# Mutating a minibinder against an archaeal bifunctional nuclease family protein

Target, a bifunctional nuclease family protein from Archaea (possibly one domain of it): MIESGNVRVNVHGVYLVKTPYGQSPVVVLADSRGRLLPVFIGIAEAASIQVALSKVKPERPGTHDLMVTVFSESSVRVEKVVVIDIKDGIYIGRLHIKVNGTEKVIDARPSDCIAIALRVDAPIFVKEEVMSRYSVTEEYFSKFYTNIENLELG

Starting design, a helical minibinder of 77 residues: EEEEEDEEEEEEERNARFPQQLATVFKRSALREIKELGPEAKDEAKKKLKEAYENIDDDNFKEFVDEVEESIDKALQ

Structure prediction before any mutation:
């Protein structure tokens, strides 16, 4: 679903890419057209996203669980998250919240945006400009397949 | 067939940009290793880069290899 220059996406999966310098986690976002947007993130953020995807409540709340609790206790509603741009290989995200009817937009890492969105079931979007310029096909992404070690390789 | 041809061309253009993201990951990982082990790790990091370049079957990655190598050379200066 496209909404005013935004493309609705889901989390295709979280993967570990083996590099000569170690493993690098990646979260892959997918739209209804089959376009894949790989977003390299940190290991702690990848673990948080994976926990949210599992829908299993952890014994201790993590940082993103705490943030969601603070939003709930402060009557803050998460409306959506949007991956809006990429600069020097780094994606930029925006967290859209509503506080007492007033919309606020917070710049944040896409990994944090995704982790929060999954926990509160908020929609995740990517700007069409970003998706059209930086997405890859599943066929192309699979060329790196042998270097990927993960539970949900698609 | 015009729409199919245009879509294929767009896919090739998008796919050509993924090597830049991968090179950024290589750069950050190499610099992190050098920061932890010191400047003597630079030669090994460049060797790993060359081996990764030779094993990655993607010609678009070549244009970013020099950028990563330059970043390795300048590390800790």
């Amino acid at each position: 679903m496209i909404e005013s220059g935004n493309v609705r996406v889901n989390v295709h999966g979280v993967y570990l890419v083996k590099t000569p310098y170690g493993q690098s986690p990646v979260v892959v976002l997918a739209d209804s057209r089959g376009r894949l947007l790989p977003v390299f993130i940190g290991i702690a953020e990848a673990a948080s996203i994976q926990v949210a995807l599992s829908k299993v409540k952890p014994e201790r709340p993590g940082t993103h669980d705490l943030m969601v609790t603070v939003f709930s206790e402060s009557s803050v509603r998460v409306e959506k998250v949007v991956v809006i741009d990429i600069k020097d290989g780094i994606y930029i995200g925006r967290l859209h919240i509503k506080v007492n009817g007033t919309e606020k937009v917070i710049d944040a890492r896409p990994s944090d945006c995704i982790a929060i969105a999954l926990r509160v079931d908020a929609p995740i979007f990517v700007k069409e400009e970003v998706m059209s310029r930086y997405s890859v096909t599943e066929e192309y992404f699979s060329k790196f397949y042998t270097n990927i070690e993960n539970l949900e390789l698609g | 067939e015009e729409e199919e041809e245009d879509e294929e061309e767009e896919e090739e253009e998008r796919n050509a940009r993924f090597p830049q993201q991968l090179a950024t990951v290589f750069k950050r990982s190499a610099l992190r290793e050098i920061k932890e082990l010191g400047p003597e790790a630079k030669d090994e990091a460049k060797k790993k880069l060359k081996e990764a370049y030779e094993n990655i079957d993607d010609d678009n990655f070549k244009e970013f290899v020099d950028e990563v190598e330059e970043s390795i050379d300048k590390a800790l200066q």

The binder's first helix lay across a site rich in aromatic residues. Binder R14 and R17 sat by the target's S132 to S135 stretch, while binder F18, L22 and V25 covered a hydrophobic patch that included target P38, F40, F141 and F144. Farther along, the first and second helices flanked a target loop carrying P20 and Y21. A binder loop also reached target Y140 and K143.

All structures and effects on binding here were computed, not measured, and each outcome reflects how a predicted interface was judged. Every round mutated the template, meaning the best binder up to that point.

1. D58→G removed a loop aspartate that lay against target Y140, hydrogen-bonded to it and formed a salt bridge with target K143. Predicted binding was weaker, and the template stayed. The variant could not be placed reliably on the target. Losing the polar contacts and loosening the loop may both have contributed.

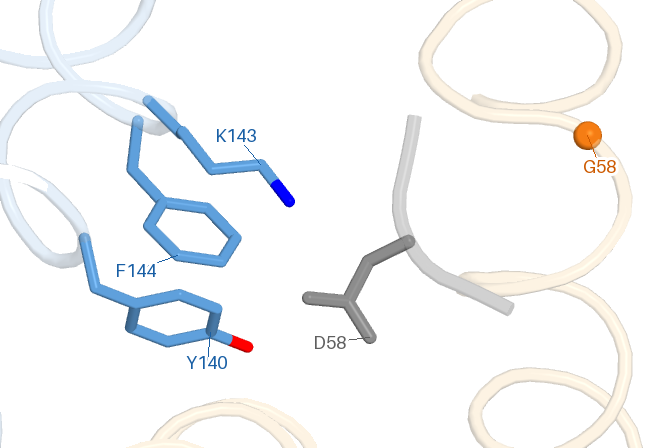
D58→G overlaid on the earlier pose near target Y140, K143 and F144, with the old side chain in gray, the new residue in orange and target residues in blue. The close-ups each come from a single predicted structure, whose polar contacts are dashed; some don't hold up in repeat predictions, and the text doesn't count them.

2. R14→Q replaced a first-helix arginine that touched target R35, S132, R133 and S135 and hydrogen-bonded to the last. The variant ranked about the same and was not kept. Glutamine held on to S135 alone, hydrogen bonds included, suggesting that arginine's charge and longer reach added little.

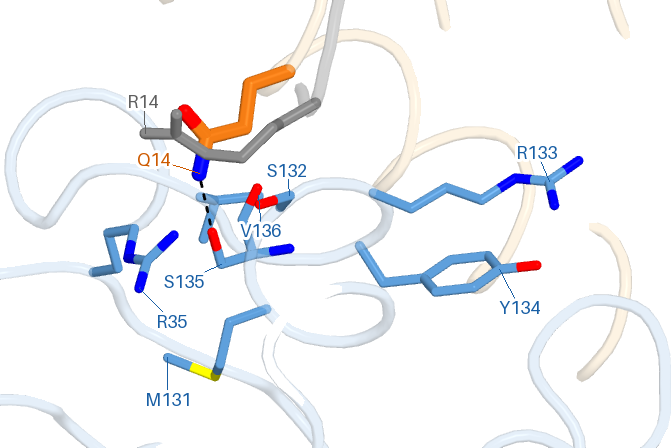
R14→Q beside target R35, S132, R133 and S135.

3. F26→I changed a first-helix ring that rested on target T19, P20 and Y21. Predicted affinity was higher, and this became the template. Isoleucine still met T19 and Y21, and binder R14 gained contact with target Y134, although binder N15 and R17 lost hydrogen bonds to the target backbone. A smaller hydrophobic side chain may have fitted more easily against the loop.

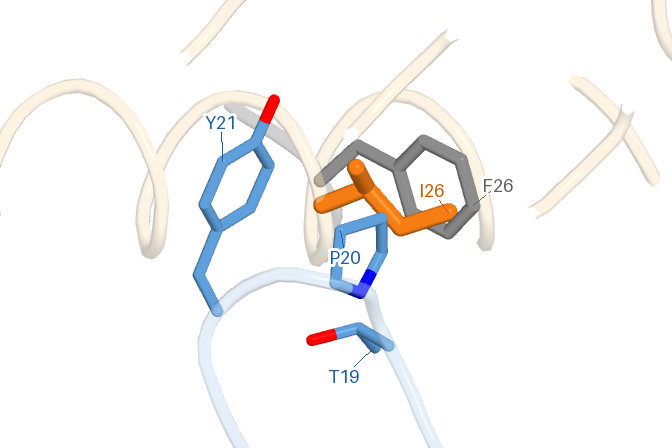
F26→I beside target T19, P20 and Y21.

4. R17→F exchanged a first-helix arginine that leaned on target Y134, close to the positive charge of target R133. The mutation was predicted to boost binding and was carried forward. The ring settled against target I86 and Y134, while binder Y53 reached target N147 and binder D58 paired with target K143. Trading charge repulsion for hydrophobic packing was the likely benefit.

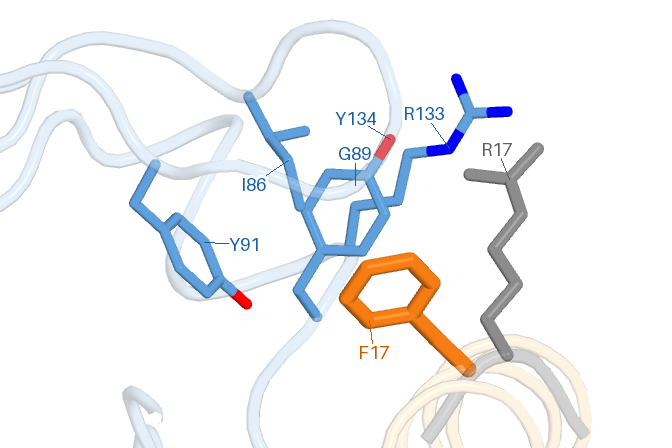
R17→F among target I86, G89, Y91, R133 and Y134.

5. N15→Q lengthened a first-helix residue that contacted target Y140 and hydrogen-bonded to it through the binder backbone. The variant ranked worse and was dropped. Glutamine found no lasting partner, and distant binder A45 lost its hold on target Y21. Glutamine apparently could not reproduce asparagine's fit beside Y140.

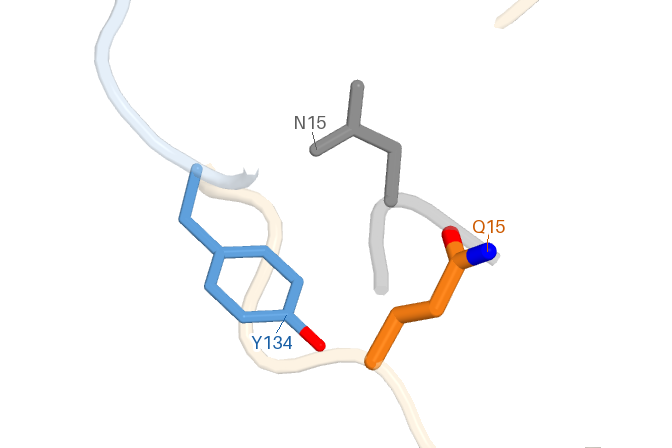
N15→Q near target Y134, with the old binder overlaid on the new pose.

6. A45→G removed the methyl group of a second-helix alanine that touched target Y21 and made a backbone hydrogen bond to it. This was expected to reduce affinity, so alanine stayed. The hydrogen bond survived but the packing did not, and glycine's flexibility may also have weakened the helix.

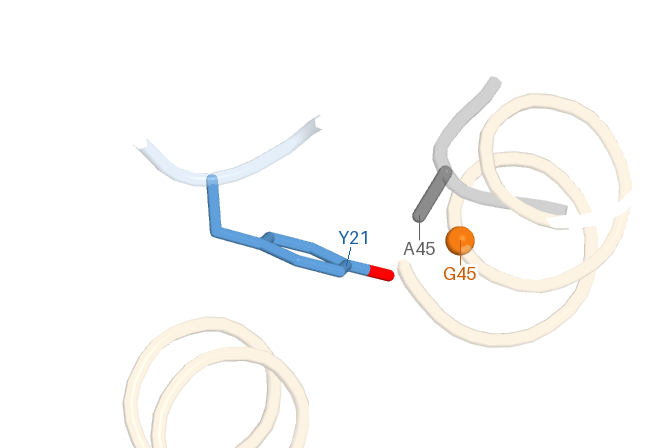
A45→G beside target Y21.

7. Q21→W + F61→I altered a first-helix glutamine resting on target F40 and a third-helix phenylalanine resting on target F144. Predicted affinity was far lower, and neither was kept. Tryptophan reached target P38 and F40, but isoleucine made no steady contact and the binder shifted. Binder F17 lost target Y134, and binder F18 lost target F40. Crowding by tryptophan or loss of the phenylalanine could have been responsible.

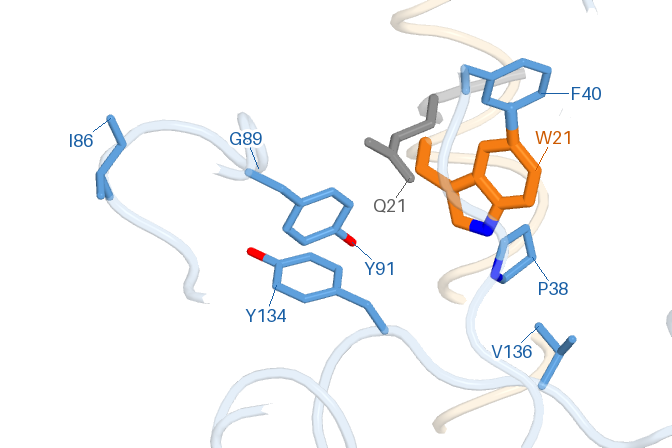
Q21→W among target P38, F40, I86, Y91 and Y134.

8. Q21→P replaced the same binder glutamine, next to target F40. Predicted binding was weaker, leaving the template unchanged. Proline only grazed target P38, Y91 and Y134, and the pose moved, separating binder F17 from target Y134 and binder F18 from target P38 and F40. Proline lacks the backbone hydrogen that a helix uses for bonding, so it probably distorted this segment.

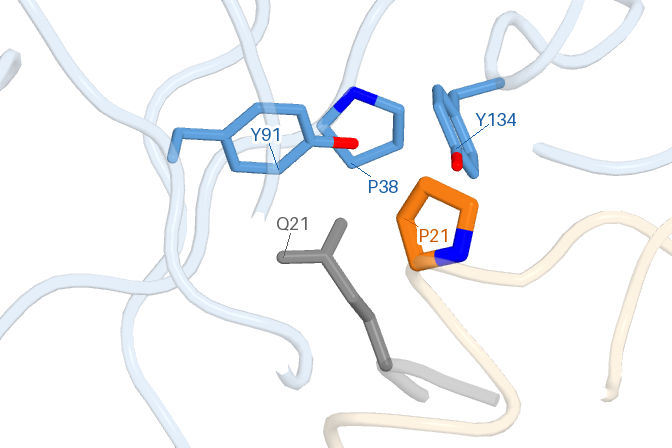
Q21→P near target P38, Y91 and Y134, with the old binder overlaid on the new pose.

9. E11→K + D58→F reversed a first-helix charge that had no stable target contact and replaced the loop aspartate bonded to target Y140 and K143. The pair ranked far worse and was discarded. No dependable pose emerged. Losing the aspartate would fit round 1, but the charge reversal could also have mattered.

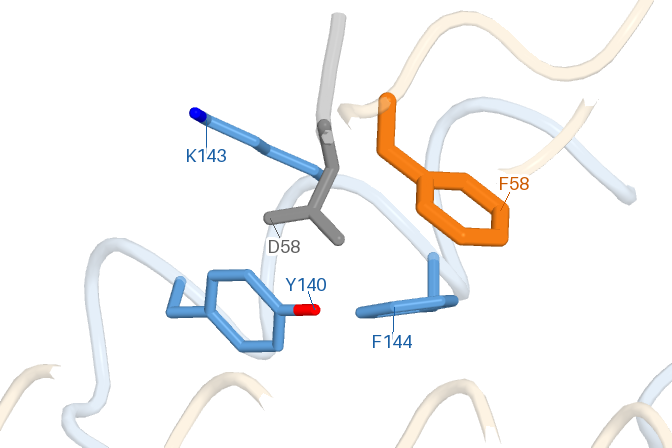
D58→F near target Y140, K143 and F144.

10. N15→R put a long, charged side chain where asparagine met target Y140. Predicted affinity was essentially unchanged, and the template stayed. Arginine lost the packing but kept the backbone hydrogen bond to Y140, while binder F17 gained contacts with target D88 and G89. Keeping that bond may explain why arginine was tolerated when glutamine was not.

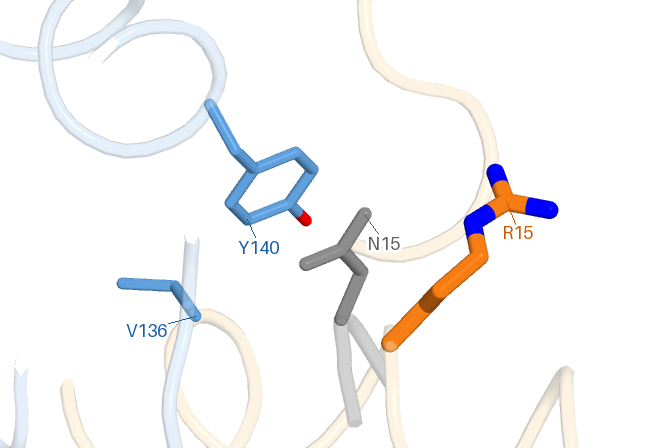
N15→R beside target V136 and Y140.

11. D57→V changed a loop aspartate that only brushed target K143. It was predicted to diminish binding greatly and was rejected. Valine made no persistent contact. The first helix gained some contacts, but binder D58 lost its salt bridge to target K143 and binder Y53 lost target N147. The aspartate may have mattered indirectly, by shaping the loop.

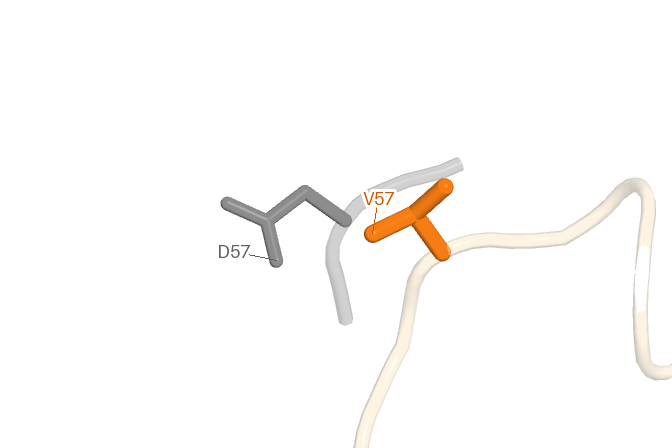
D57→V, with no target residue near enough to draw.

12. A45→D introduced a negative charge where alanine lay against target Y21. Predicted binding was far weaker, so the template was retained. The variant's placement was too uncertain to read contacts from. One plausible cost was stripping water from a carboxylate pressed against an aromatic ring.

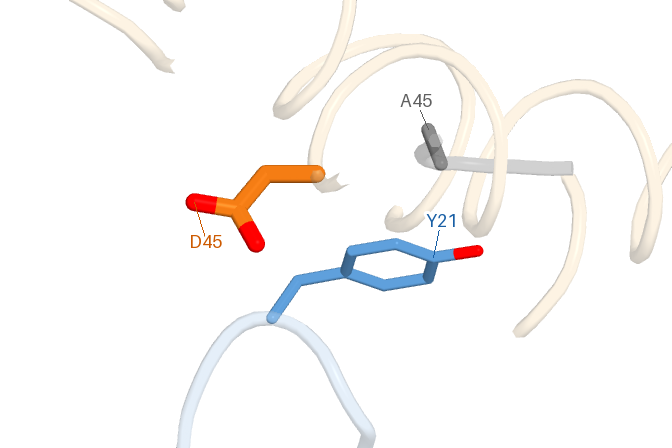
A45→D overlaid on the earlier pose beside target Y21.

13. A30→L enlarged a first-helix alanine that also touched target Y21. The variant ranked worse and was set aside. Leucine reached target P20 and Y21, but binder I26 lost target T19 and Y21, and binder S29 lost Y21 too. The extra bulk seems to have pushed its neighbours off the loop.

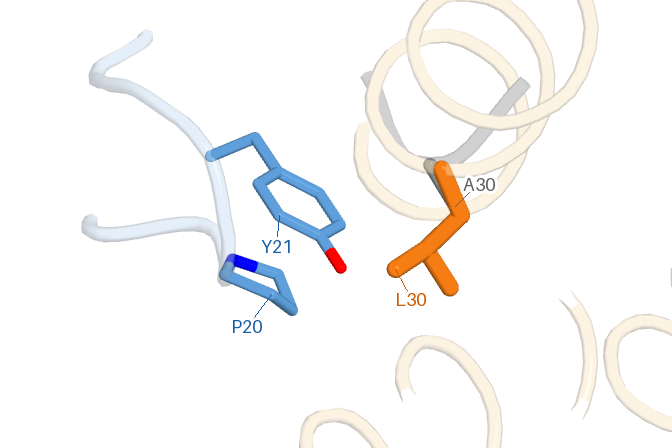
A30→L beside target P20 and Y21.

14. A45→L placed a larger hydrophobic side chain at the second-helix contact with target Y21. Predicted affinity was much lower, and the template held. Leucine preserved both the packing and the backbone hydrogen bond, while binder K48 lost target P20. So small a change in contacts did not explain the size of the drop.

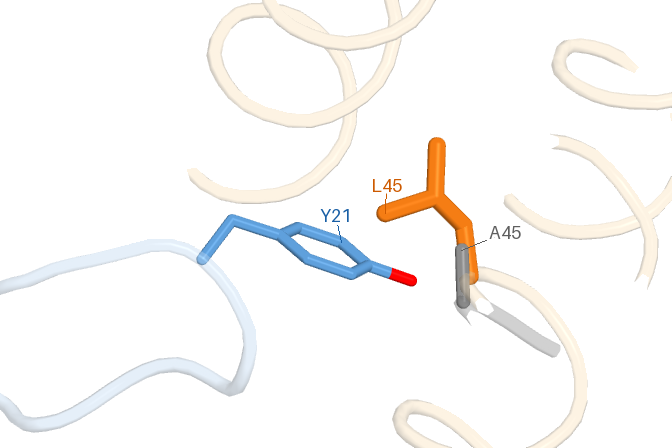
A45→L beside target Y21.

15. A45→L + A52→Y combined that leucine with a change to another second-helix alanine, which touched target P20. The pair ranked better, and both mutations entered the template. Tyrosine lay along target K18, T19 and P20 and hydrogen-bonded to the K18 backbone, while leucine kept its contacts with target Y21. Comparison with round 14 showed that adding tyrosine more than offset leucine's cost, probably by gripping more of the loop. Tyrosine was not tried alone, so whether leucine helped beside it remained unknown.

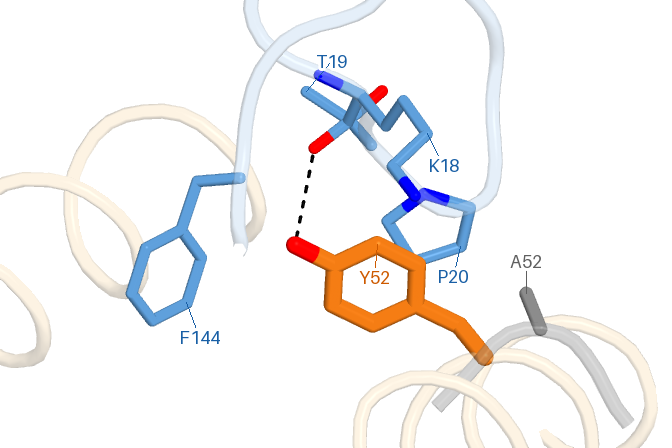
A52→Y beside target K18, T19, P20 and F144.

16. P19→L replaced a proline within the first helix that rested on target Y140. The mutation was expected to enhance affinity and was adopted. Leucine met target F144 instead, and binder F17 regained target I86, although binder D58 lost its salt bridge to target K143. A more regular helix and better hydrophobic packing may have outweighed that loss.

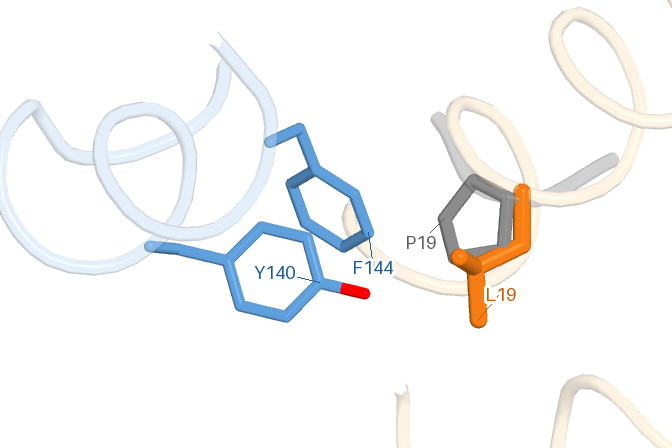
P19→L beside target Y140 and F144.

17. K48→L + V68→I changed a second-helix lysine lying against target Y21 and a third-helix valine with no regular target contact. The variant ranked level with the template and was not kept. Leucine still touched Y21, and isoleucine stayed off the interface. Binder D58 recovered its salt bridge to target K143, without evident benefit.

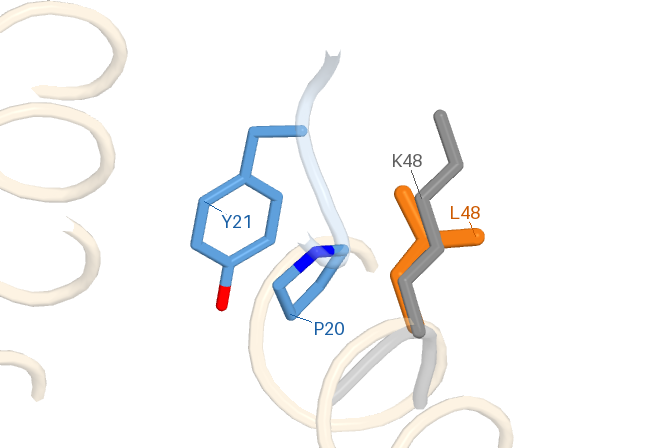
K48→L, from the double mutant, beside target P20 and Y21.

18. K48→L alone replaced the lysine next to target Y21. Predicted binding was about the same, and lysine stayed. Leucine made the same contact, suggesting that the target ring needed only some hydrocarbon to rest against, which either side chain supplied.

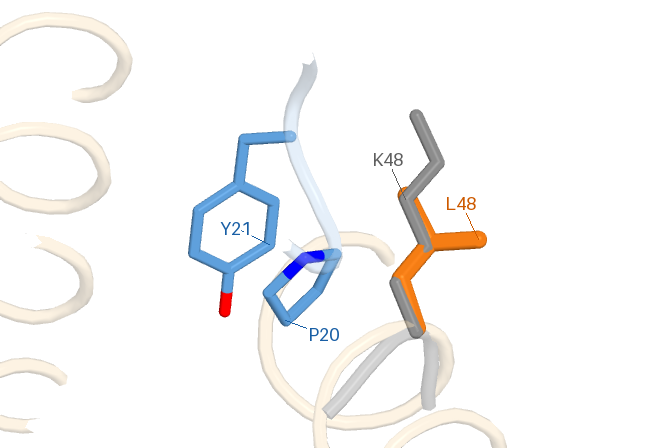
K48→L beside target P20 and Y21.

19. I26→R + Y52→N put polar side chains at two binder positions that together covered target K18 to Y21. The pair ranked far worse and was dropped. No reliable pose was found. Lost hydrophobic cover over the loop was a likely cause, though the two mutations' effects could not be separated.

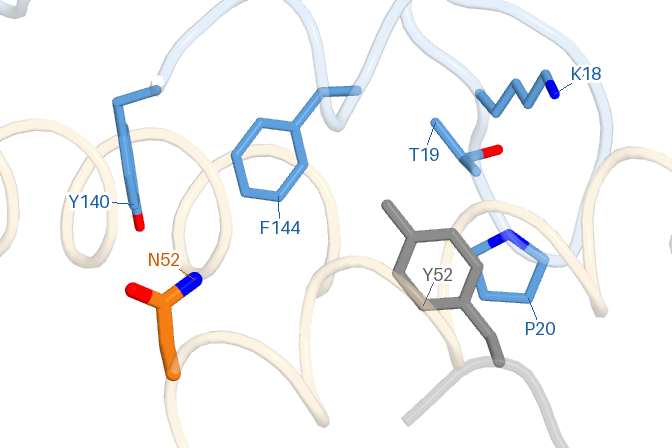
Y52→N overlaid on the earlier pose near target K18, T19, P20, Y140 and F144.

The best design overall was the template from round 16, carrying R17→F + P19→L + F26→I + A45→L + A52→Y. It ranked far better than the starting design, and its interface was predicted with confidence.

Final design: EEEEEDEEEEEEERNAFFLQQLATVIKRSALREIKELGPEAKDELKKKLKEYYENIDDDNFKEFVDEVEESIDKALQ

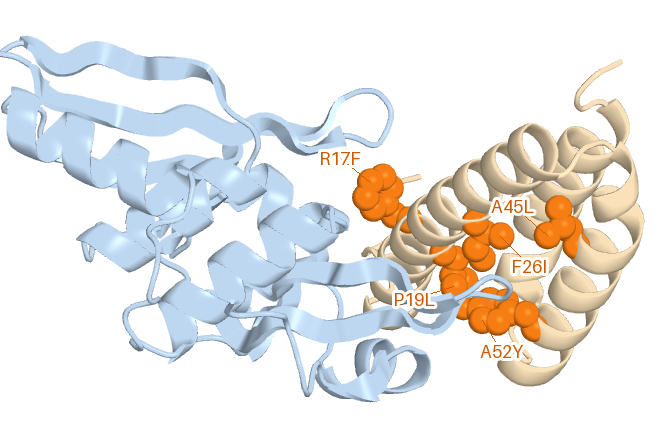
The final complex, with the target in pale blue, the binder in pale orange and side chains that differ from the start as orange spheres.

For this target, the predictions favored a hydrophobic face along the binder's first helix. Binder F18, L19, L22 and V25, joined by I56 from the second helix, covered the patch around target F40 and F144, although only position 19 among these was varied. There leucine was preferred to proline. At binder position 17, an aromatic ring against target I86 and Y134 was preferred to a positive charge near target R133.

Around the target's P20 and Y21 loop, the predictions favored closely matched sizes: isoleucine at binder position 26, alanine at 30, and a tyrosine at 52 that could both pack and hydrogen-bond to the target backbone. Binder position 45 did best as alanine while position 52 was alanine, and leucine was accepted there only alongside the tyrosine. Among the binder's polar residues, the predictions supported keeping Q21, D57 and D58, and asparagine or arginine at 15, while positions 14 and 48 tolerated the substitutions tried. They argued against proline at binder position 21, glutamine at 15, extra bulk at 30, glycine or aspartate at 45, and polar replacements at 26 and 52 together.